Varying an antibody against ketohydroxyglutarate aldolase

The starting design is an antibody Fv that sits against ketohydroxyglutarate aldolase from Actinomycetota, or possibly one domain of it, using loops from both chains. All structures and outcomes here are computed, and none has been confirmed by experiment.

Target: MTHVSVTVDDGHLAALDGVVEGLRARGMQVDQVLDGLGIITGSVPPDAAGGLAAVAGVASVDEQLGVQLPPPDAPVQ

Starting design: VH: EVQLVESGGGLVQPGGSLRLSCAASGFNVRDDIMHWVRQAPGKGLEWVAYIIADINIADYADSVKGRFTISADTSKNTAYLQMNSLRAEDTAVYYCARTEIPPGRNKLRGMDYWGQGTLVTVSS VL: DIQMTQSPSSLSASVGDRVTITCRASQDIRSFLAWYQQKPGKAPKLLIYSASSLQSGVPSRFSGSGSGTDFTLTISSLQPEDFATYYCQQMYGRTFTFGQGTKVEIK

Co-folded model of the target and the binder:
Amino acid sequence: MTHVSVTVDDGHLAALDGVVEGLRARGMQVDQVLDGLGIITGSVPPDAAGGLAAVAGVASVDEQLGVQLPPPDAPVQ
Amino acid sequence: EVQLVESGGGLVQPGGSLRLSCAASGFNVRDDIMHWVRQAPGKGLEWVAYIIADINIADYADSVKGRFTISADTSKNTAYLQMNSLRAEDTAVYYCARTEIPPGRNKLRGMDYWGQGTLVTVSS
Amino acid sequence: DIQMTQSPSSLSASVGDRVTITCRASQDIRSFLAWYQQKPGKAPKLLIYSASSLQSGVPSRFSGSGSGTDFTLTISSLQPEDFATYYCQQMYGRTFTFGQGTKVEIK
Repeated sequence: MTHVSVTVDDGHLAALDGVVEGLRARGMQVDQVLDGLGIITGSVPPDAAGGLAAVAGVASVDEQLGVQLPPPDAPVQ
Repeated sequence: EVQLVESGGGLVQPGGSLRLSCAASGFNVRDDIMHWVRQAPGKGLEWVAYIIADINIADYADSVKGRFTISADTSKNTAYLQMNSLRAEDTAVYYCARTEIPPGRNKLRGMDYWGQGTLVTVSS
Repeated sequence: DIQMTQSPSSLSASVGDRVTITCRASQDIRSFLAWYQQKPGKAPKLLIYSASSLQSGVPSRFSGSGSGTDFTLTISSLQPEDFATYYCQQMYGRTFTFGQGTKVEIK
């Protein structure tokens, strides 16, 4: 599983339920929904991460290297 | 008990650089949103930047974009604001603040804990 | 950026008065609005989040209402410790813009 953060476009900030359902349909396990900010975090099979960008309402998908390595300014877990 | 302590303020010349620190205790900087908010003498509050260290996402007010960088060192439980190309209008008290990230899906609360502030003066 | 406009910029009031401060957003921010109190020389203190939710430890005389673009902070019976400057703040999208503040002074 690859950890990802999904940024929602401005037009879908008020419609996050649909974006979350679209992400889940593409195999994402959703951990957090930062309502208001339009950021959705979770994990997805490594080969499915590229498909998340096609979900309606997704502006960007950022893969966190934290599955194997922590983020640059996070402590080692 | 949650505490935030800013440091690193001082007098600096225009075009200079300064790094502010926000040492946190009572919670993990990694788990929440850390902010910098400034207040020029006699003026209102101006949001400057935030970071979500756990997912390495940050954003900035237009007035500081390209000049300021927010970061966090979660091993030291400390957030930072690197300020470059300083201008007179950057003179302010700089506060750090946190917003709790609730589990699952919840509305973000406001900035519930603030530091005492550190003064930055940009003057010739 | 979303602009936040408070009114009035200042007001004078007596202990026991009902005080109303308004905040208008330049676009629909749903309920993602917070209110803060700041006293001279002190950091701001969170009063209300999500437009109407009272922060823990804040007296019940403070209340917030509104959604969309128009929001109100009400102090039902002003107390001596309530003389301060009040700020609204939006938390919608990726910016956290403050209003310019409303100073509440003793009459």

Residues are numbered sequentially along each chain, without an antibody numbering scheme. In CDR-H3, heavy-chain G104 pairs its backbone with target V33, R105 forms salt bridges with target D17 and D35, and L108 rests against target L37. In CDR-H2, heavy-chain I55 covers target S5, T41 and Q64. The light chain meets target D35 to L37 and reaches across to target V8, D10, L13 and A14. Each variant is made from, and compared with, the best design so far, called the incumbent.

Light-chain R94 forms a salt bridge with target D10 and hydrogen bonds to the backbone of target V8 and L37. What does R94K do? Predicted binding is about the same, and the incumbent stays. Lysine keeps the charge but only grazes target D10, so the contacts do not explain why the loss is tolerated.

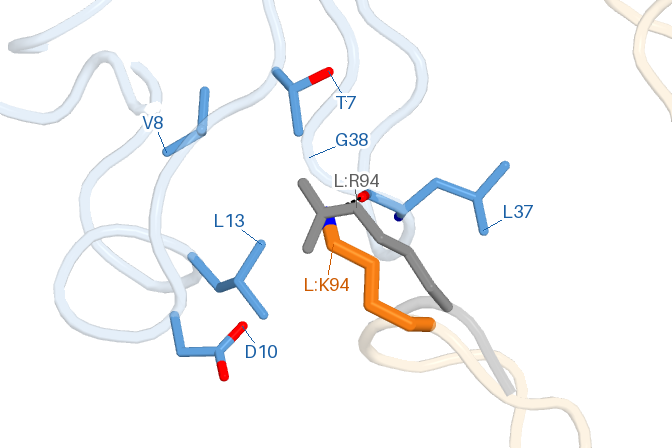
Light-chain R94K near target V8, D10 and L37, with the old side chain gray, the new one orange and target residues blue. The close-ups each come from a single predicted structure, whose polar contacts are dashed; only those that persist from model to model count as bonds in the text.

Heavy-chain I101 brushes target Q32 and L34. How does I101V fare? The modelled interaction holds level, and isoleucine stays. Valine makes the same faint contacts, suggesting that the extra carbon contributes little.

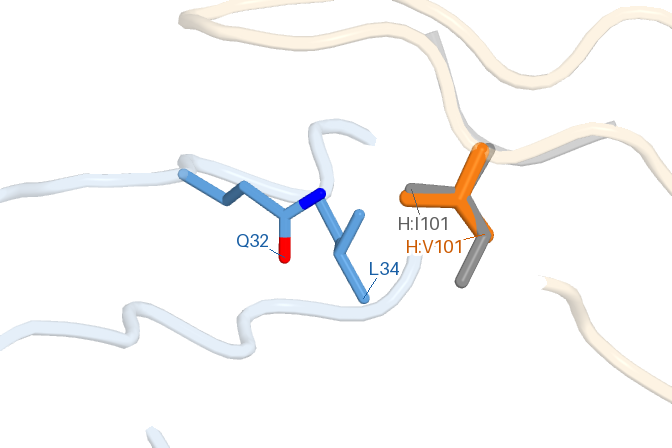
Heavy-chain I101V beside target Q32 and L34.

Heavy-chain R30, in CDR-H1, has no lasting contact with the target. What follows from R30S? Expected affinity is essentially unchanged, and the variant is set aside. Serine makes no lasting contact either, so the lost charge probably lies outside the working interface.

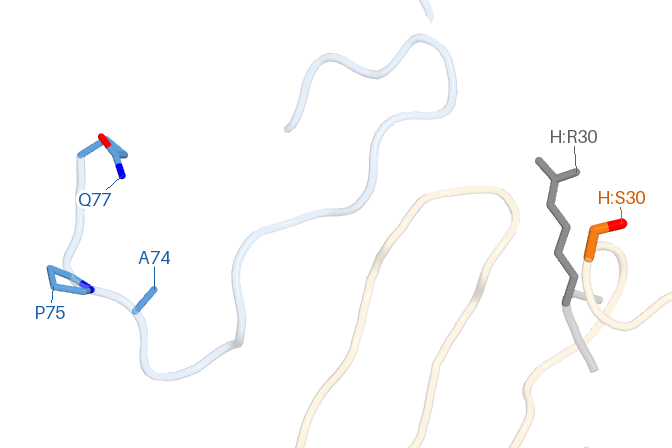
Heavy-chain R30S with target A74, P75 and Q77.

Light-chain G93, in CDR-L3, shares a backbone hydrogen bond with target G36. What is the effect of G93D? It is predicted to weaken binding, so glycine stays. The complex can no longer be placed reliably, leaving the new contacts unknown. Aspartate may be too large for this close approach, or its charge may suit an already acidic surface poorly.

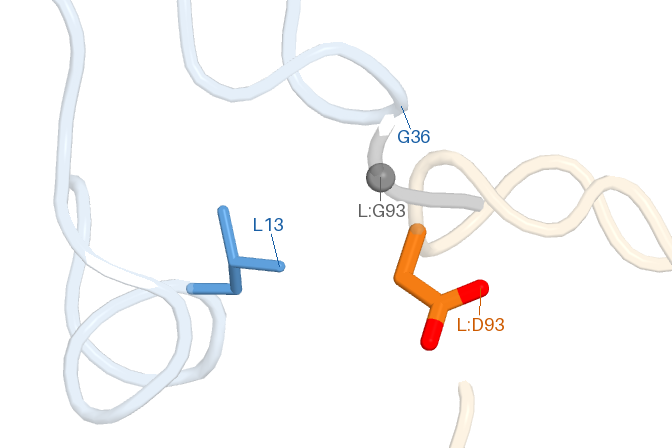
Light-chain G93D beside target L13 and G36.

Heavy-chain P102, in CDR-H3, lightly touches target Q32. What happens with P102W? The change is predicted to boost binding, and this variant becomes the incumbent. W102 makes a backbone hydrogen bond to target Q32. Further along, heavy-chain N106 now pairs its backbone with target V33 and D35 and leans on target L34. Proline restricts the backbone and lacks an amide hydrogen, so replacing it plausibly lets the loop line up with the target strand. Whether tryptophan itself is needed is unclear.

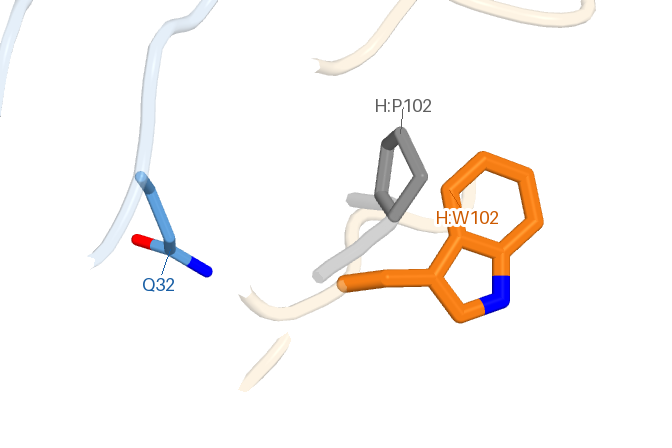
Heavy-chain P102W beside target Q32, with the old binder laid onto the new pose.

Heavy-chain D54, in CDR-H2, makes no consistent target contact. Does lengthening it with D54E matter? Predicted binding hardly moves, and the incumbent stands. Glutamate just reaches target Q64, apparently too lightly to count.

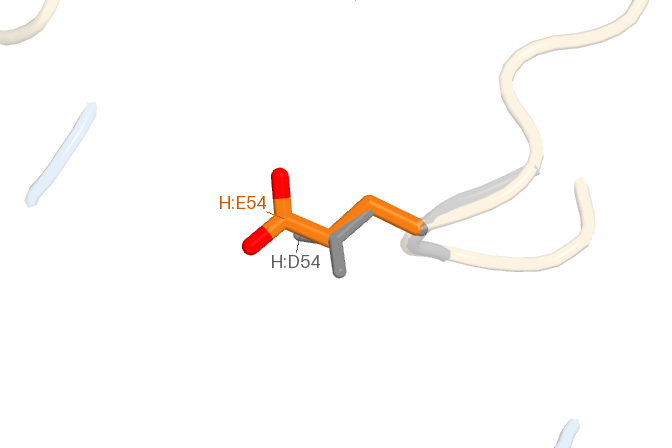
Heavy-chain D54E, with the old binder laid onto the new pose and no target residue close enough to draw.

What comes of combining heavy-chain F27Y, N28W and I52S with light-chain F32L? The first two positions have no regular target contact, heavy-chain I52 skims target L34, L37 and I39, and light-chain F32 lies against target D35 and G36. The modelled interaction gets weaker, and the changes are dropped. Heavy-chain S52 loses the hydrophobic patch, light-chain L32 keeps only target D35, and light-chain R30 lets go of target L13 and A14. Heavy-chain I55 trades packing for a backbone hydrogen bond at target S5, and heavy-chain R105 settles against target D35. Thinner packing is a likely cause, though no single change can be blamed.

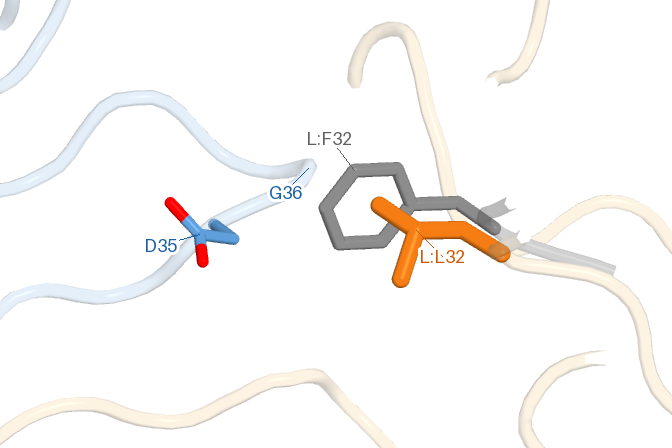
Light-chain F32L beside target D35 and G36.

Light-chain G93 still holds target G36 through its backbone. How does G93A compare? Expected affinity is much the same, and glycine remains. Alanine preserves that hydrogen bond, although light-chain R30 loses its bond to the target L13 backbone. A methyl group seems to fit, which points to aspartate's greater size or charge as the earlier problem.

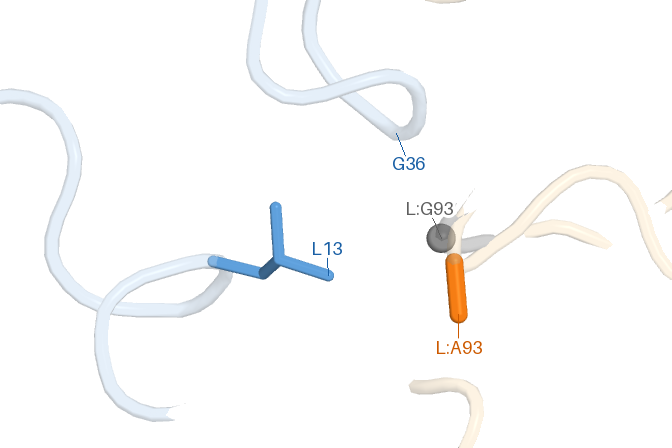
Light-chain G93A near target L13 and G36, with the old binder laid onto the new pose.

In the incumbent, heavy-chain G104 pairs its backbone with target D31 and V33. What does G104I do? It is predicted to diminish binding sharply and is rejected. Isoleucine holds no steady contact, heavy-chain N106 loses its backbone bond to target D35, and heavy-chain I55 comes away from target S5. A bulky side chain that branches next to the backbone probably disturbs the shape this loop needs to follow the target strand.

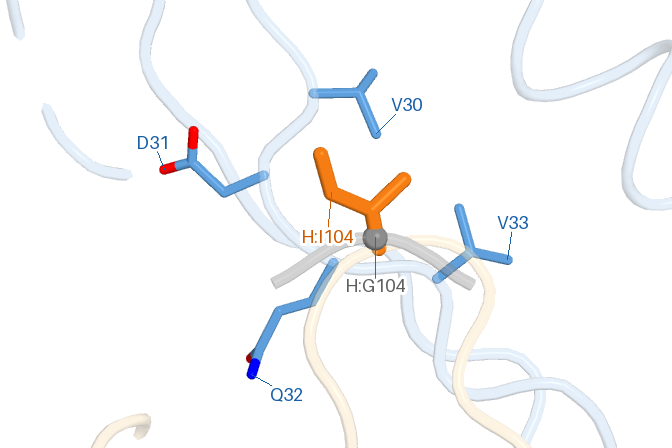
Heavy-chain G104I beside target V30, D31, Q32 and V33.

How do heavy-chain I33Y, G104L and R105Q fare together with light-chain Y92T? Heavy-chain I33 grazes target L37, G104 pairs with the target strand, and R105 bridges target D17 and D35 while resting on target V33. Light-chain Y92 covers target L13 and G36. The variant is expected to be a far weaker binder and is discarded. No dependable pose emerges. Losing both the glycine and the neighbouring positive charge could unseat CDR-H3, but the individual effects cannot be separated.

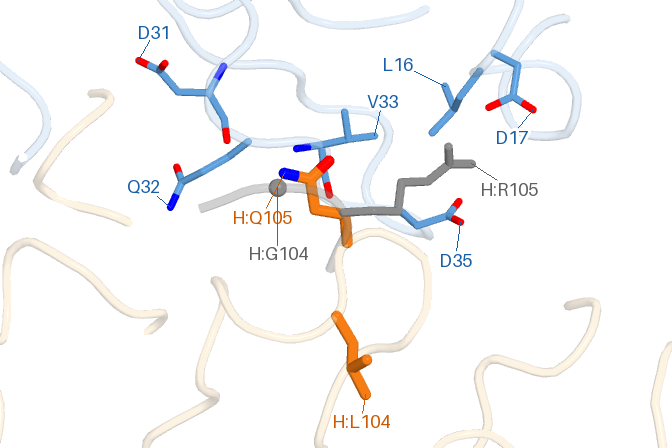
Heavy-chain R105Q and G104L near target D17, D31, V33 and D35, with the variant laid onto the earlier design's pose.

Heavy-chain N106 bonds to the backbone of target V33 and D35 and touches target L34. What about N106D? The modelled interaction is about as strong as before, and asparagine stays. Aspartate only brushes target V33 and D35, and heavy-chain G104 loses its bond to target D31. These thinner contacts do not account for the level outcome.

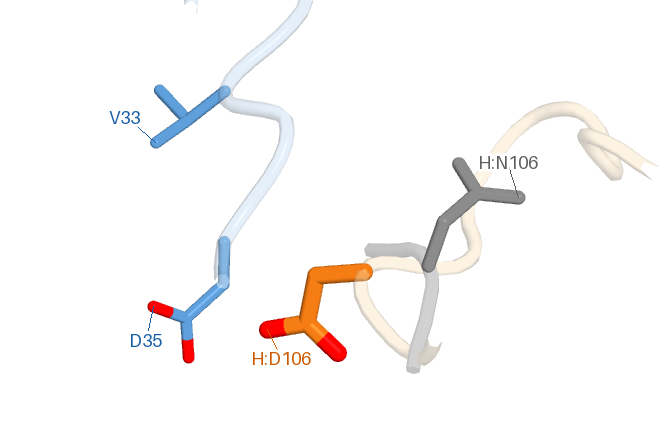
Heavy-chain N106D near target V33 and D35, with the old binder laid onto the new pose.

What results from heavy-chain F27R, D31E and G104K with light-chain F32K? Heavy-chain F27 and D31 have no stable target contact, heavy-chain G104 bonds to target D31 and V33, and light-chain F32 covers target D35 and G36. The set is expected to reduce affinity greatly, so the incumbent stays. The binder's placement is too uncertain to read contacts from. Added positive charge might seem suited to this acidic site, but it apparently cannot offset the combined disruption.

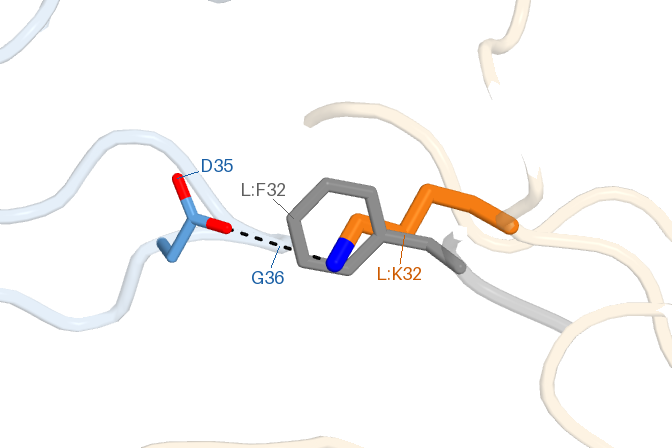
Light-chain F32K beside target D35 and G36.

What if heavy-chain Y50M, G104Q, N106W and L108I come together? Y50 skims target L37 and I39, G104 and N106 pair with the target backbone between D31 and D35, and L108 rests on target L37. Predicted binding is about level, and the incumbent is retained. The pose shifts: M50 and Q104 make no steady contact, while W106 lies on target L34 and I108 on target L37. Heavy-chain I33 and I55 gain packing against target L37 and I39 respectively, while heavy-chain I101 leaves target L34 and R105 loses its bridge to target D17. The glycine is therefore replaceable in some settings, perhaps because new hydrophobic contacts compensate for lost backbone pairing.

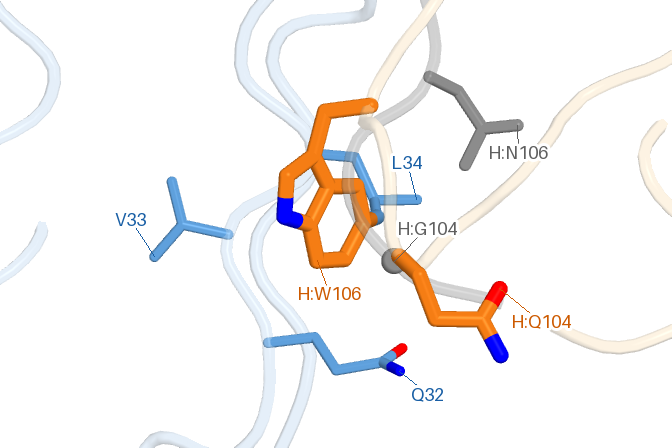
Heavy-chain N106W and G104Q near target Q32, V33 and L34, with the old binder laid onto the new pose.

How does the design respond to heavy-chain N28T, P103E and L108D with light-chain F32H? Heavy-chain N28 has no regular contact, P103 grazes target D31 and Q32, and L108 meets target L37, while light-chain F32 covers target D35 and G36. The combination is predicted to weaken binding and is not kept. T28, E103 and H32 behave much like their predecessors, but D108 loses target L37. Putting a charge beside that leucine is the likeliest cost, although this variant does not isolate it.

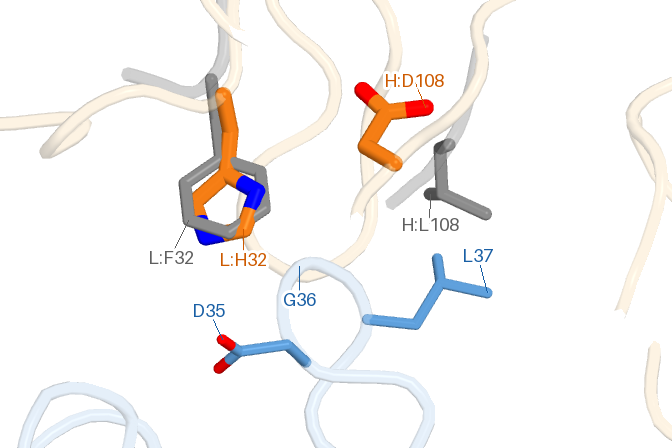
Light-chain F32H and heavy-chain L108D near target D35, G36 and L37.

Light-chain F96 also presses against target L37. What does F96M bring? Expected affinity stays about where it was, and phenylalanine remains. Methionine touches that leucine only faintly, while heavy-chain R30 picks up target V67. Keeping a nonpolar side chain here may be enough.

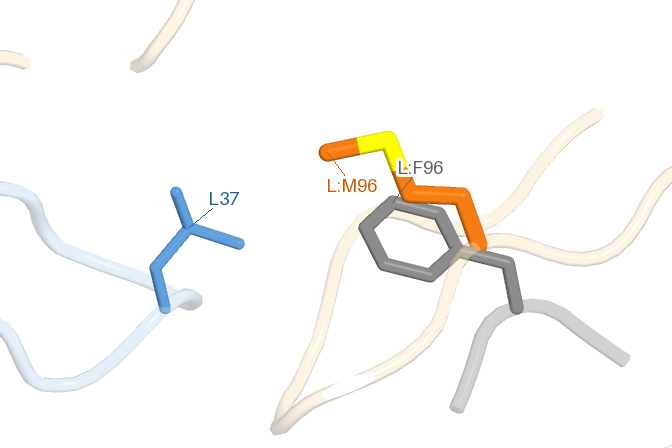
Light-chain F96M beside target L37.

What happens when heavy-chain N28D joins light-chain R30L, F32Y and Q55E? Light-chain R30 bonds to the target L13 backbone, touches target A14 and bridges to target D35, and light-chain F32 covers target D35 and G36. The other two make no lasting contact. The modelled interaction is little changed, and the incumbent holds. Light-chain L30 keeps only target A14, but Y32 retains the ring's contacts and adds a hydrogen bond to target D35, against which heavy-chain R105 now also rests. These gains may balance the lost salt bridge.

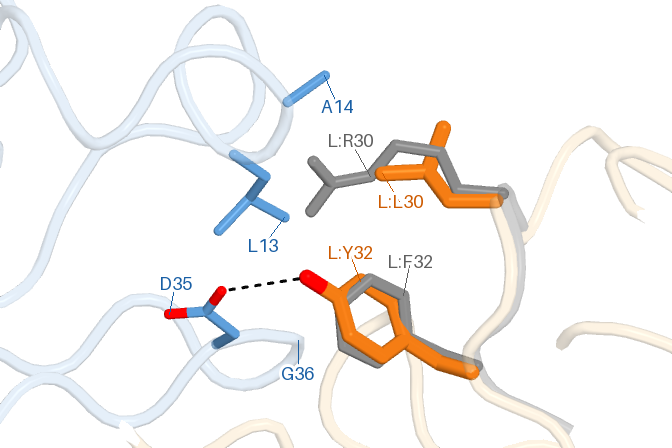
Light-chain R30L and F32Y near target L13, A14, D35 and G36.

Heavy-chain I57, in CDR-H2, lies against target I39. How does I57R fare? It is expected to enhance affinity, and the variant takes over as incumbent. Arginine keeps the contact with target I39 and adds a hydrogen bond to target T7. Its long hydrocarbon stem probably does the isoleucine's job while its polar tip reaches a partner on another strand.

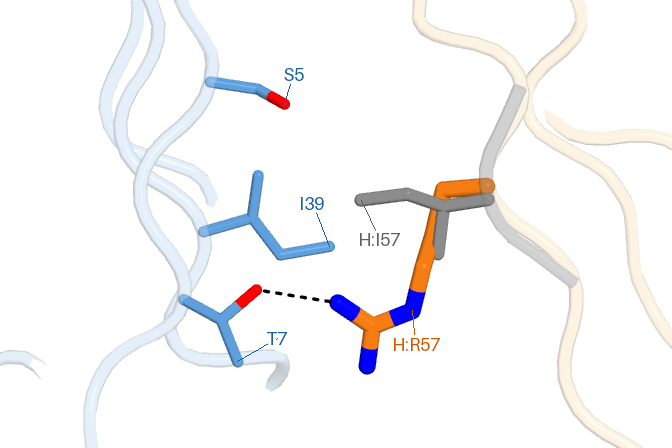
Heavy-chain I57R beside target S5, T7 and I39.

What is the effect of heavy-chain R30S, A53P and D54S with light-chain M91N? Heavy-chain R30 and A53 have no steady contact, heavy-chain D54 now brushes target Q64, and light-chain M91 grazes target G36. The set is predicted to strengthen binding and is carried forward whole. None of the new heavy-chain residues holds the target, and light-chain N91 still only grazes target G36, but light-chain R94 gains packing against target L37. The direct contacts explain little. The loops may be better shaped, though no single change earns the credit, and heavy-chain R30S alone was neutral earlier.

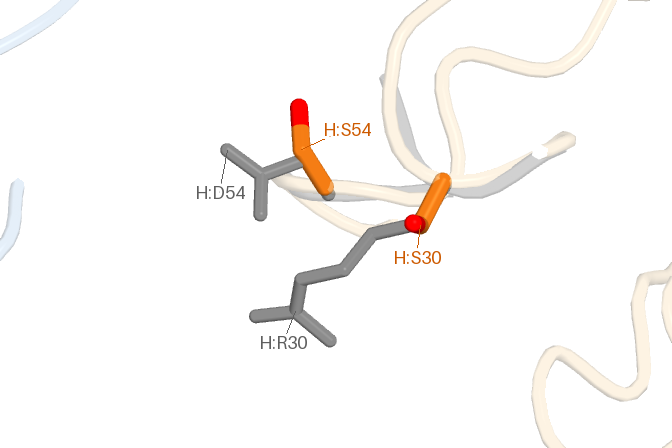
Heavy-chain R30S and D54S, with the old binder laid onto the new pose and no target residue close enough to draw.

This variant is the best overall and is expected to be a far stronger binder than the starting design, with a confidently predicted interface. It carries heavy-chain R30S, A53P, D54S, I57R and P102W, plus light-chain M91N.

Final design: VH: EVQLVESGGGLVQPGGSLRLSCAASGFNVSDDIMHWVRQAPGKGLEWVAYIIPSINRADYADSVKGRFTISADTSKNTAYLQMNSLRAEDTAVYYCARTEIWPGRNKLRGMDYWGQGTLVTVSS VL: DIQMTQSPSSLSASVGDRVTITCRASQDIRSFLAWYQQKPGKAPKLLIYSASSLQSGVPSRFSGSGSGTDFTLTISSLQPEDFATYYCQQNYGRTFTFGQGTKVEIK

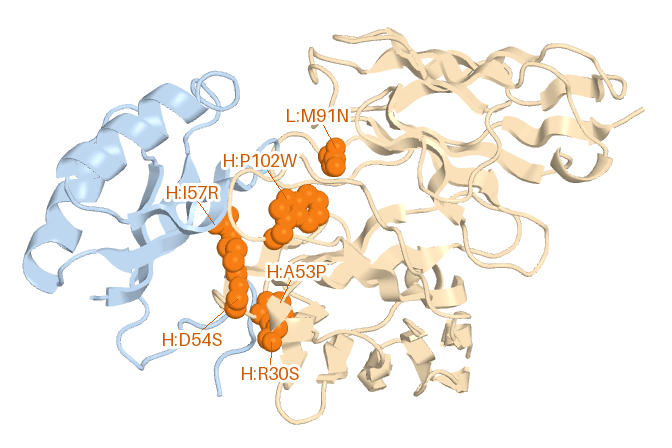
The whole final complex, with the target pale blue, the binder pale orange and side chains that differ from the start as orange spheres.

The predictions favor a CDR-H3 that runs backbone to backbone along target D31 to D35, with tryptophan over proline at heavy-chain 102, glycine at 104, and arginine at 105 reaching target D17 and D35. They favor nonpolar cover for target L37, supplied by heavy-chain Y50 and L108 and light-chain F96. In CDR-H2, heavy-chain I55 covers target S5 and T41, while heavy-chain 57 benefits from a long side chain with a polar tip that spans target I39 and T7. On the light chain, the preferred pattern is aromatic rings at 32 and 92 and a small residue at 93, gathered around target G36. Light-chain R30 and R94 pair with target D35 and D10, although each tolerates the replacement tried.

The predictions argue against aspartate at light-chain 93 and, less certainly, a charge at heavy-chain 108 or loss of the ring at light-chain 32. Above all, they discourage a bulky residue at heavy-chain 104, where a replacement is tolerated only alongside other changes and a shifted pose.